# An antibody Fv against a Lysobacter DUF4189 protein

The starting design is an antibody Fv modelled against a DUF4189 domain-containing protein from Lysobacter. Every structure here, like every gain, loss or tie, is a computational estimate rather than a measurement.

Target: MPGYGVSGGSSGAQAAPEPNWATRWGAIAIDDGSNGGSKLGRAESLGSKGKAEKAALADCRSRGGHKCTLERSYRDQCVAVVWGDTLVSSASAVNSERASQLAMQNCSSSTTNCGVYYTGCSYPELVQ

Starting design: VH: QVQLQESGPGLVKPSQTLSLTCSFSGFSGSPDSYVIGWIRQPSGKGLEWLAYILLGYFAHYNPSLKSRLTISKDTSKNQVSLKITSVTAADTAVYFCARQEDMFFAYWGQGTLVTVSS VL: DIQMTQSTSSLSASVGDRVTITCRASQRISNDLAWYQQKPGKAVKLLIYYASNLQSGVPSRFSGSGSGTDYTLTISSLQQEDFATYFCQQNYDEVLTFGQGTKLEIK

The predicted pose of the binder on its target:
């Protein structure tokens, strides 16, 4: 943590100025392929939920997806996408290792041949 | 395995600062990789999210209370603290800390009652 | 802020009944919704996340459904231990909000 001054008062937040962090958004879009091959679009580190969602859908289409739909959006953390024989699973966590563990657990409880397909992070960005 | 426990003063006088501590254990990985939040519940009423902290420094606050809230983390003690300044009777509630998992609060403490009274 | 409304504050039912609890968001929330169970003197328990996913360790009689603005929690066969208050919560935007709760009373 940056070394903030701490006020000596008995109450109130009279500390030194805090760094200004901005929320950053990511999103995942998928075309599940329905036997035509799976496509995944992603966006990371964008300034709004809507921009991330639009960028992920566009990325999915640019990679050859025909019926791209939003799988999830997330913020300030990481995401993992795990693909198994009969489903896709995704999860968010503060780091990609934990996100992968969560998505893998969900996939493995439901289907076989689960593997991590993608991880990405959209951590807060210092703006001041 | 995963455990969170709140501790607080029980009773606080109006206009003072309320300080709460959440102690947690049973988590894997670096303490800075946990998302810990605070939620409160006035008697017989609904739940109100107050704040969360992640990465040890990024704090996000309920805008309706932001001017009075400070959340911070002590990584050496596996603790997260919440301070609420200038309390009134409206701040009387049970206060919970909780850890997010996959963007939702998966693990909660049992709560600690704080009463604001003269 | 996104307002979450649980129109029923209290509901009475008998063991064995099928119970539904509803939650409405003031705007579409793309299934970014959880259901929690609160019992007196106990830690709050996550039941359902992302509208329909059952949390590990939660009995299969609990299920979630809905989309857009309207979501439901269903208990297919009410048990004595299901006496509790149930809350919905959205995580669609940056400001997290809960419904006011539905208290389920066993007759």
């Amino acid at each position: 943590m940056p070394g903030y001054g701490v006020s000596g008062g008995s109450s109130g937040a009279q500390a030194a100025p805090e760094p200004n962090w901005a929320t950053r958004w990511g999103a995942i879009a998928i075309d599940d392929g329905s036997n035509g091959g799976s496509k995944l679009g992603r966006a990371e580190s964008l300034g709004s939920k809507g921009k991330a969602e639009k960028a992920a859908l566009a990325d999915c289409r640019s990679r050859g997806g025909h019926k791209c739909t939003l799988e999830r959006s997330y913020r300030d953390q990481c995401v993992a996408v795990v693909w198994g024989d009969t489903l896709v699973s995704s999860a968010s966590a503060v780091n990609s290792e934990r996100a992968s563990q969560l998505a893998m657990q969900n996939c493995s409880s439901s289907t076989t041949n689960c593997g991590v397909y993608y991880t990405g992070c959209s951590y807060p960005e210092l703006v001041q | 395995q995963v455990q969170l426990q709140e501790s607080g003063p029980g009773l606080v006088k109006p206009s003072q600062t309320l300080s709460l501590t959440c102690s947690f254990s049973g988590f894997s990985g670096s303490p800075d990789s946990y998302v810990i939040g605070w939620i409160r519940q006035p008697s017989g009423k609904g739940l109100e999210w107050l704040a969360y902290i992640l990465l040890g420094y990024f704090a996000h606050y309920n805008p309706s209370l932001k001017s009075r809230l400070t959340i911070s983390k002590d990584t050496s003690k596996n603790q997260v603290s919440l301070k609420i300044t200038s309390v009134t009777a409206a701040d009387t509630a049970v206060y919970f800390c909780a850890r997010q998992e996959d963007m939702f609060f998966a693990y909660w403490g049992q709560g600690t009652l704080v009463t604001v009274s003269s | 802020d996104i307002q979450m409304t649980q129109s029923t504050s209290s509901l009475s039912a008998s063991v064995g009944d099928r119970v539904t609890i509803t939650c409405r968001a003031s705007q579409r929330i793309s299934n970014d919704l959880a259901w929690y169970q609160q019992k007196p003197g106990k830690a709050v328990k996550l039941l359902i996340y992302y509208a329909s996913n059952l949390q590990s360790g939660v009995p299969s009689r609990f299920s979630g459904s809905g989309s857009g603005t309207d979501y439901t929690l269903t208990i297919s066969s009410l048990q004595q231990e299901d006496f509790a208050t149930y809350f919905c919560q959205q995580n669609y935007d940056e400001v997290l909000t809960f419904g006011q709760g539905t208290k389920l009373e066993i007759k």

Binder residues are labelled heavy or light and numbered sequentially along each chain. Heavy CDR-H2 lays hydrophobic side chains against target Trp21, Val94, Tyr123 and Pro124. In CDR-H3, heavy Glu101 and Asp102 form salt bridges with target Arg98 and Arg72, respectively, while the light chain meets target Lys49, Arg72 and Arg75. Each mutant is made from and compared with the current lead, initially this design.

## CDR-H2 and accompanying changes

What does a hydroxyl do in heavy F58Y, where phenylalanine rests against target Trp21, Asp76 and Pro124?

Result: The mutant is a far poorer predicted binder and cannot be placed reliably. The hydroxyl may be hard to accommodate in this close-fitting site.

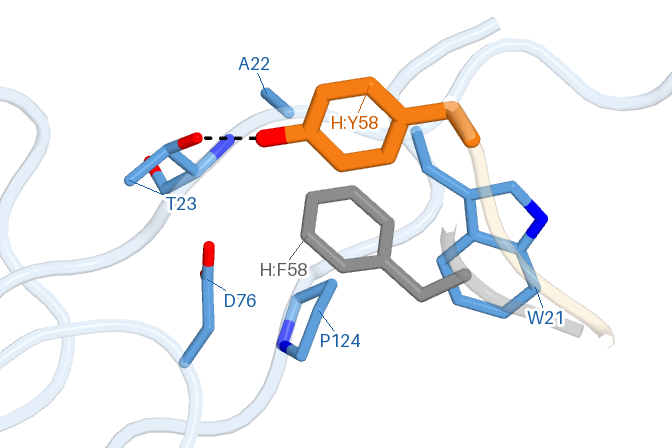
Heavy F58Y near target Trp21, Asp76 and Pro124, with the old side chain gray, the new one orange and target residues blue. Here and below, any dashes link polar atoms that lie close in one sampled model; the discussion ignores those that don't recur across predictions.

What happens with heavy Y57W/Q100N plus light Y50Q? Heavy Tyr57 lies against target Trp21, heavy Gln100 grazes target Gln77, and light Tyr50 both packs against and hydrogen-bonds to target Arg72.

Result: The combination is computed to be strongly unfavorable and gives no dependable structure. Losing the light-chain ring could matter, but the three effects cannot be separated.

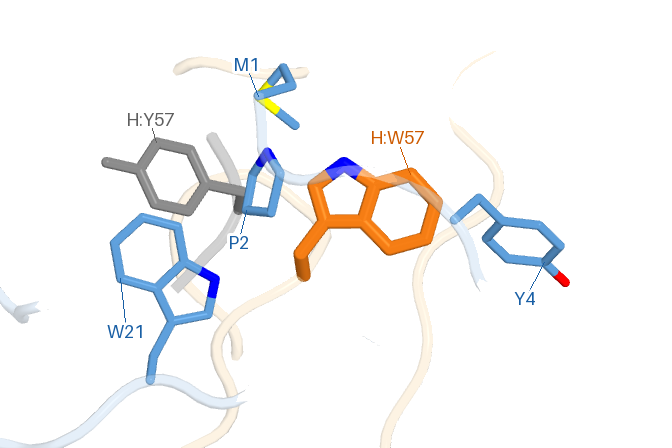
Heavy Y57W near target Met1, Pro2, Tyr4 and Trp21.

Does heavy A59P matter, given that the alanine makes no lasting target contact?

Result: By the model, this mutant is much less likely to bind, and its placement is uncertain. Proline restricts the backbone and may distort the segment that positions heavy Phe58.

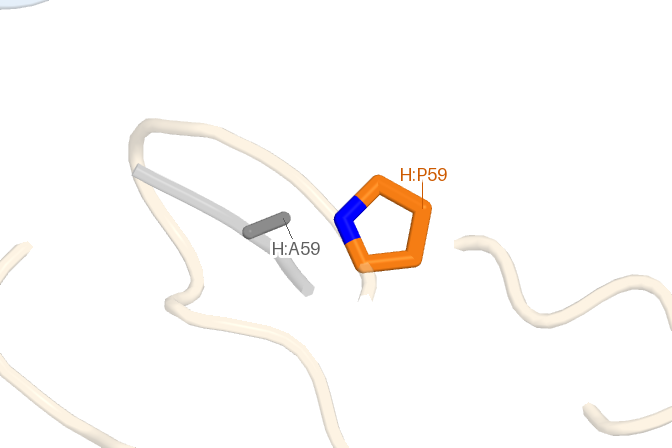
Heavy A59P, with no target residue close enough to draw.

How does heavy D32Q/L54I with light N91H fare? Heavy Asp32 brushes target Val94, heavy Leu54 rests on target Asp76, and light Asn91 hydrogen-bonds to target Arg75.

Result: It is a better predicted binder and becomes the current lead. Heavy Gln32 has no persistent contact, heavy Ile54 stays on target Asp76, and light His91 only skims target Arg75. The binder shifts, bringing heavy Ser33 and Tyr34 to target Val94, while heavy Leu55 leaves target Tyr123. This reseating may help, but no single change can take the credit.

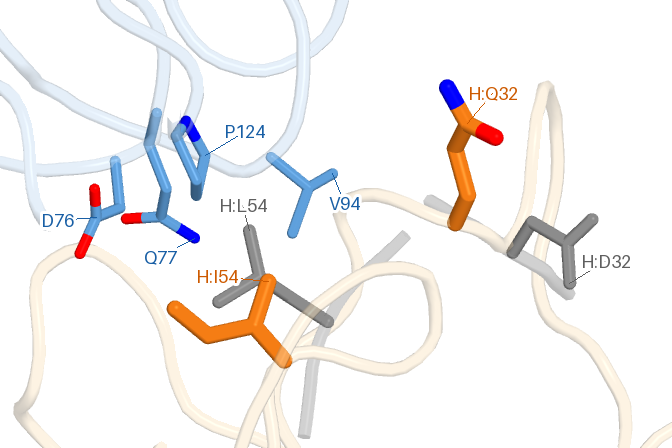
Heavy D32Q/L54I near target Asp76, Gln77, Val94 and Pro124.

What about heavy H60K, replacing a histidine that hydrogen-bonds to target Thr23?

Result: The mutant is superior by the score, so the change is kept. Lysine hardly reaches target Thr23, and light Tyr50 loses its hydrogen bond to target Arg72. These contacts do not explain the gain.

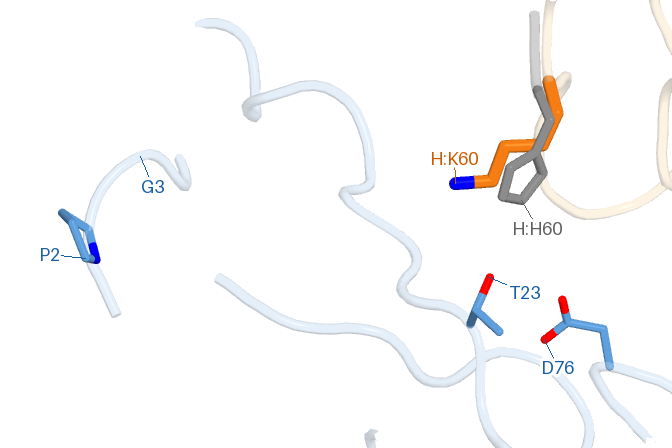
Heavy H60K near target Pro2, Gly3, Thr23 and Asp76.

What follows from heavy I54L, restoring leucine where isoleucine sits against target Asp76?

Result: The change is computed to be favorable and joins the current lead. Leucine reaches target Asp76, Gln77 and Pro124. Heavy Leu55 regains target Tyr123 and heavy Val35 meets target Val94, while the heavy Ser33 and Tyr34 contacts go. Branching farther from the backbone probably lets leucine fit this surface better.

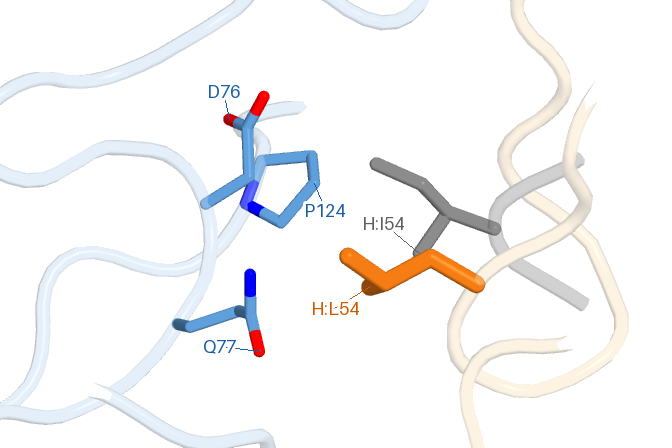
Heavy I54L near target Asp76, Gln77 and Pro124.

How does heavy K60T fare, shortening a lysine that only grazes target Thr23?

Result: It is far inferior by the score, with no reliable placement. So faint a contact cannot explain the drop. Unlike histidine and lysine, threonine branches next to the backbone, which might disturb local packing.

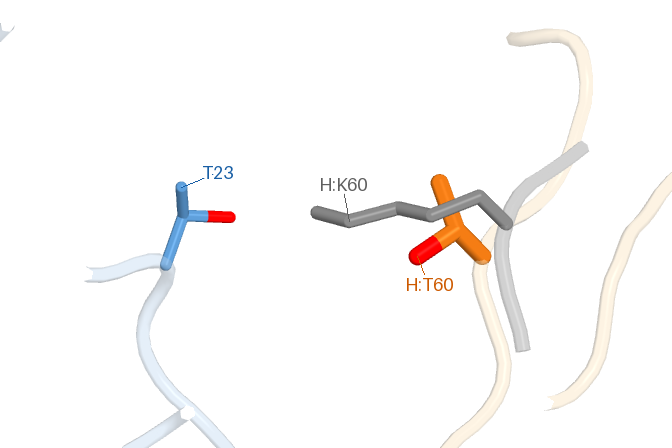
Heavy K60T near target Thr23.

## CDR-L3 beside target Arg75

What does light D93W do, where the aspartate's backbone hydrogen-bonds to target Arg75?

Result: The mutant is less likely to bind, by the model. Tryptophan makes only marginal contact with target Arg75, and the backbone bond from light Tyr92 to target Lys49 also disappears. The bulky ring may displace the loop, and the lost charge may have suited these basic neighbors.

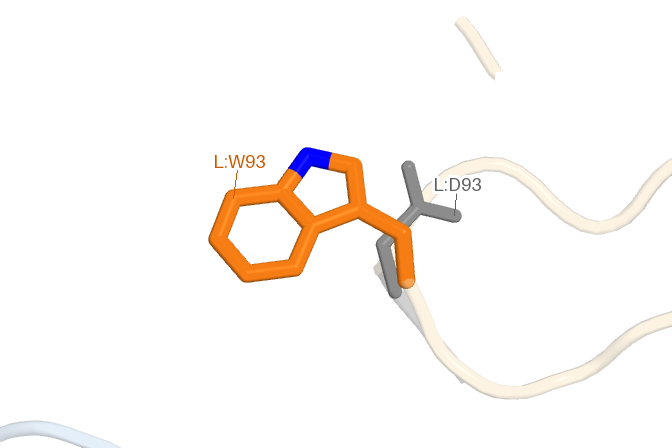
Light D93W, with no target residue near enough to show.

And light L96W, enlarging a leucine that just reaches target Arg75?

Result: This is a much poorer predicted binder. Tryptophan gains no further hold on the arginine, and the binder shifts, separating heavy Leu54 from target Gln77 and heavy Leu55 from target Tyr123. The extra bulk seems to unsettle packing elsewhere.

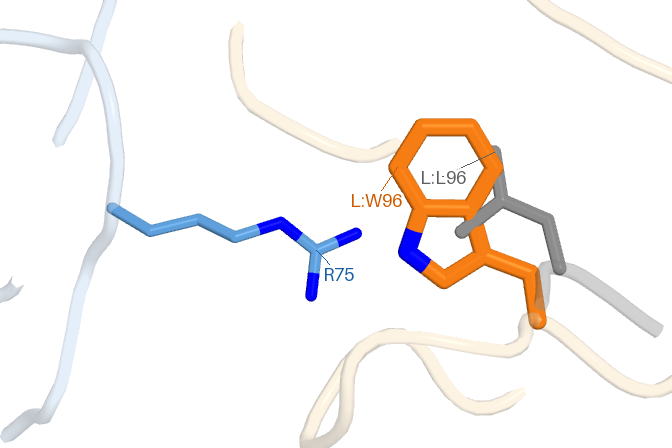
Light L96W near target Arg75.

## The aromatic residues of CDR-H2 and CDR-L2

What comes of heavy G56E/Y57E/F58Y? Heavy Gly56 has no stable contact, heavy Tyr57 covers target Met1 and Trp21, and heavy Phe58 nestles among target Trp21, Ala22, Thr23, Asp76 and Pro124.

Result: The set is computed to be unfavorable. Heavy Tyr58 hydrogen-bonds to target Thr23 and Asp76, but heavy Glu56 finds no partner and heavy Glu57 scarcely meets target Trp21. Lost packing may outweigh the new bonds, though no change is isolated.

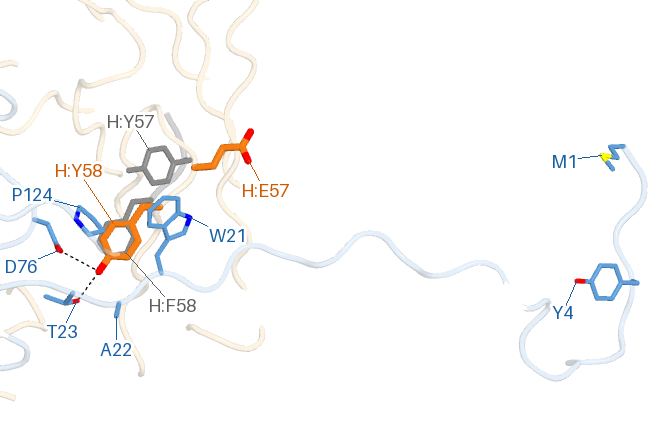
Heavy Y57E/F58Y near target Met1, Trp21, Thr23, Asp76 and Pro124.

What is the effect of light Y50S? In the current lead, this tyrosine lies against target Arg72 and Ala91 and hydrogen-bonds to the backbone of target Ser92.

Result: By the model, the mutant is far less likely to bind, and no trustworthy structure emerges. Serine keeps a hydroxyl but probably lacks the ring's reach and packing surface.

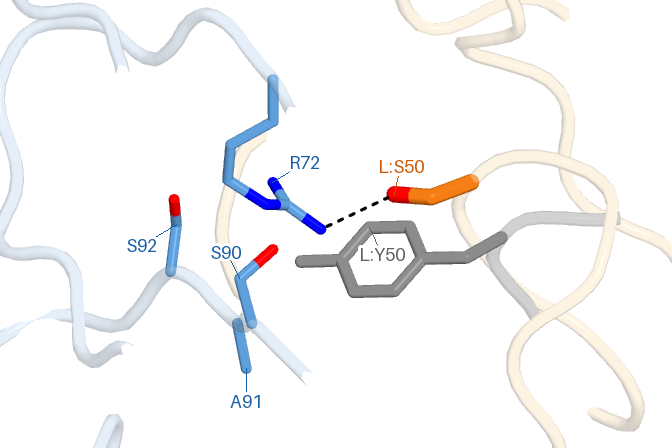
Light Y50S near target Arg72, Ser90, Ala91 and Ser92.

How does heavy Y57W fare alone, enlarging the ring against target Met1 and Trp21?

Result: It is about equal by the score, and the current lead keeps tyrosine. Tryptophan contacts target Pro2, Trp21 and Pro124, while heavy Leu54 loses that last residue. Either ring appears to serve, suggesting that the earlier mutant containing this change suffered from its other two, although the lead differed then.

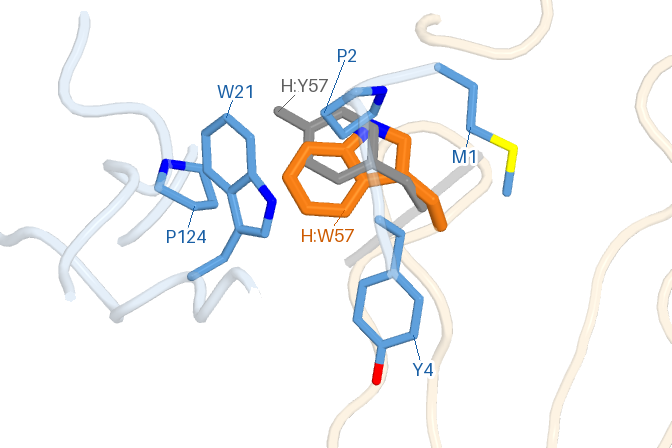
Heavy Y57W near target Met1, Pro2, Trp21 and Pro124.

## CDR-H3 and the surrounding loops

What happens with heavy F58N/E101Q/D102V? Heavy Phe58 fills the site around target Trp21, and heavy Glu101 pairs with target Arg98 and rests on target Leu102. Heavy Asp102 hydrogen-bonds through its backbone to target Gln77 and Ser92.

Result: The mutant is far inferior by the score and cannot be positioned with confidence. Losing a ring and two negative charges together plausibly costs both packing and attraction to the target's arginines.

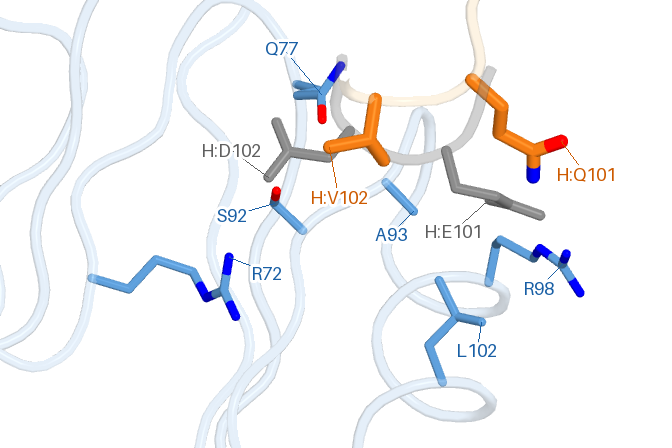
Heavy E101Q/D102V near target Arg72, Gln77, Ser92, Arg98 and Leu102.

What about heavy L55W/F58I/Y107E? Heavy Leu55 lies on target Tyr123 and Pro124, heavy Phe58 spans target Trp21 to Thr23 plus Asp76 and Pro124, and heavy Tyr107 brushes target Arg98.

Result: The combination is computed to be highly unfavorable. Heavy Trp55 meets target Val94 and Tyr123, heavy Ile58 retains only target Trp21 and Pro124, and heavy Glu107 has no lasting contact. Isoleucine's smaller footprint may contribute, but the other changes could too.

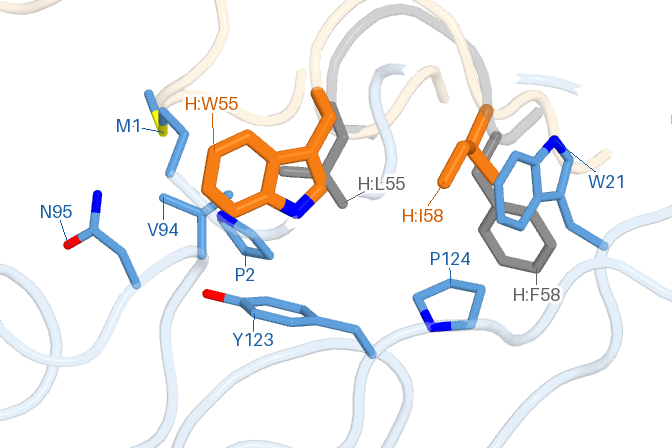
Heavy L55W/F58I near target Trp21, Val94, Tyr123 and Pro124.

How does heavy Q32D/Q100E with light H91N compare? Neither glutamine holds a steady contact, while the backbone of light His91 hydrogen-bonds to target Arg75.

Result: It is a far poorer predicted binder. Heavy Asp32 stays unengaged, while heavy Glu100 hydrogen-bonds to target Gln77, light Asn91 does so to target Arg75, and heavy Asp102 gains a salt bridge to target Arg72. Packing thins at target Ala22, Val94 and Pro124, however. That loss, or the cost of burying a charge, may outweigh the polar gains.

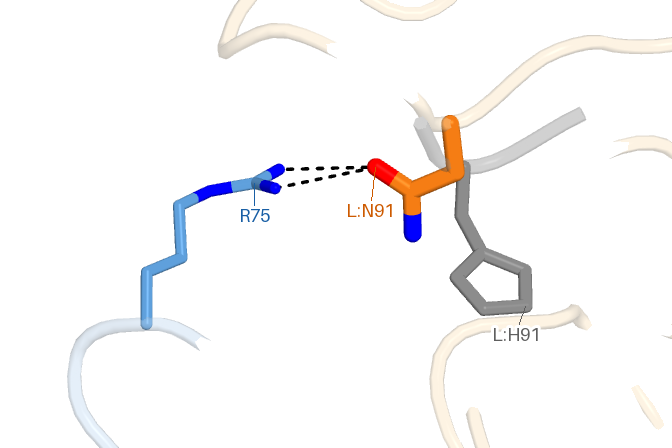
Light H91N near target Arg75.

## The interface as a whole

The best design carries heavy D32Q/H60K and light N91H, with heavy Leu54 restored. It is a far better predicted binder than the start, with a confidently modelled interface.

Final design: VH: QVQLQESGPGLVKPSQTLSLTCSFSGFSGSPQSYVIGWIRQPSGKGLEWLAYILLGYFAKYNPSLKSRLTISKDTSKNQVSLKITSVTAADTAVYFCARQEDMFFAYWGQGTLVTVSS VL: DIQMTQSTSSLSASVGDRVTITCRASQRISNDLAWYQQKPGKAVKLLIYYASNLQSGVPSRFSGSGSGTDYTLTISSLQQEDFATYFCQQHYDEVLTFGQGTKLEIK

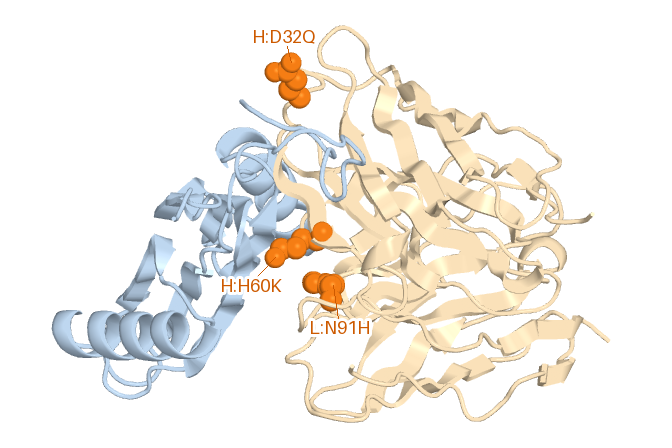
The final complex, with the target pale blue, the binder pale orange and side chains that differ from the start as orange spheres.

The predictions favor a hydrophobic CDR-H2 against target Trp21, Tyr123 and Pro124: leucine at heavy 54 and 55, tyrosine or tryptophan at heavy 57, and phenylalanine at heavy 58. They also favor heavy Lys60 and, as a pair, heavy Gln32 and light His91, although direct contacts explain little of this.

On the target's basic side, the favored design keeps heavy Glu101 paired with target Arg98, light Asp32 and the ring of light Tyr50 at target Arg72, and heavy Met103 against target Arg75. Backbone hydrogen bonds link heavy Asp102 to target Gln77 and Ser92, and light 91 to 93 to target Lys49 and Arg75.

The predictions argue against proline at heavy 59, threonine at heavy 60, tryptophan at light 93 or 96, removing the contacting aromatic rings, and trading close packing for extra polar bonds.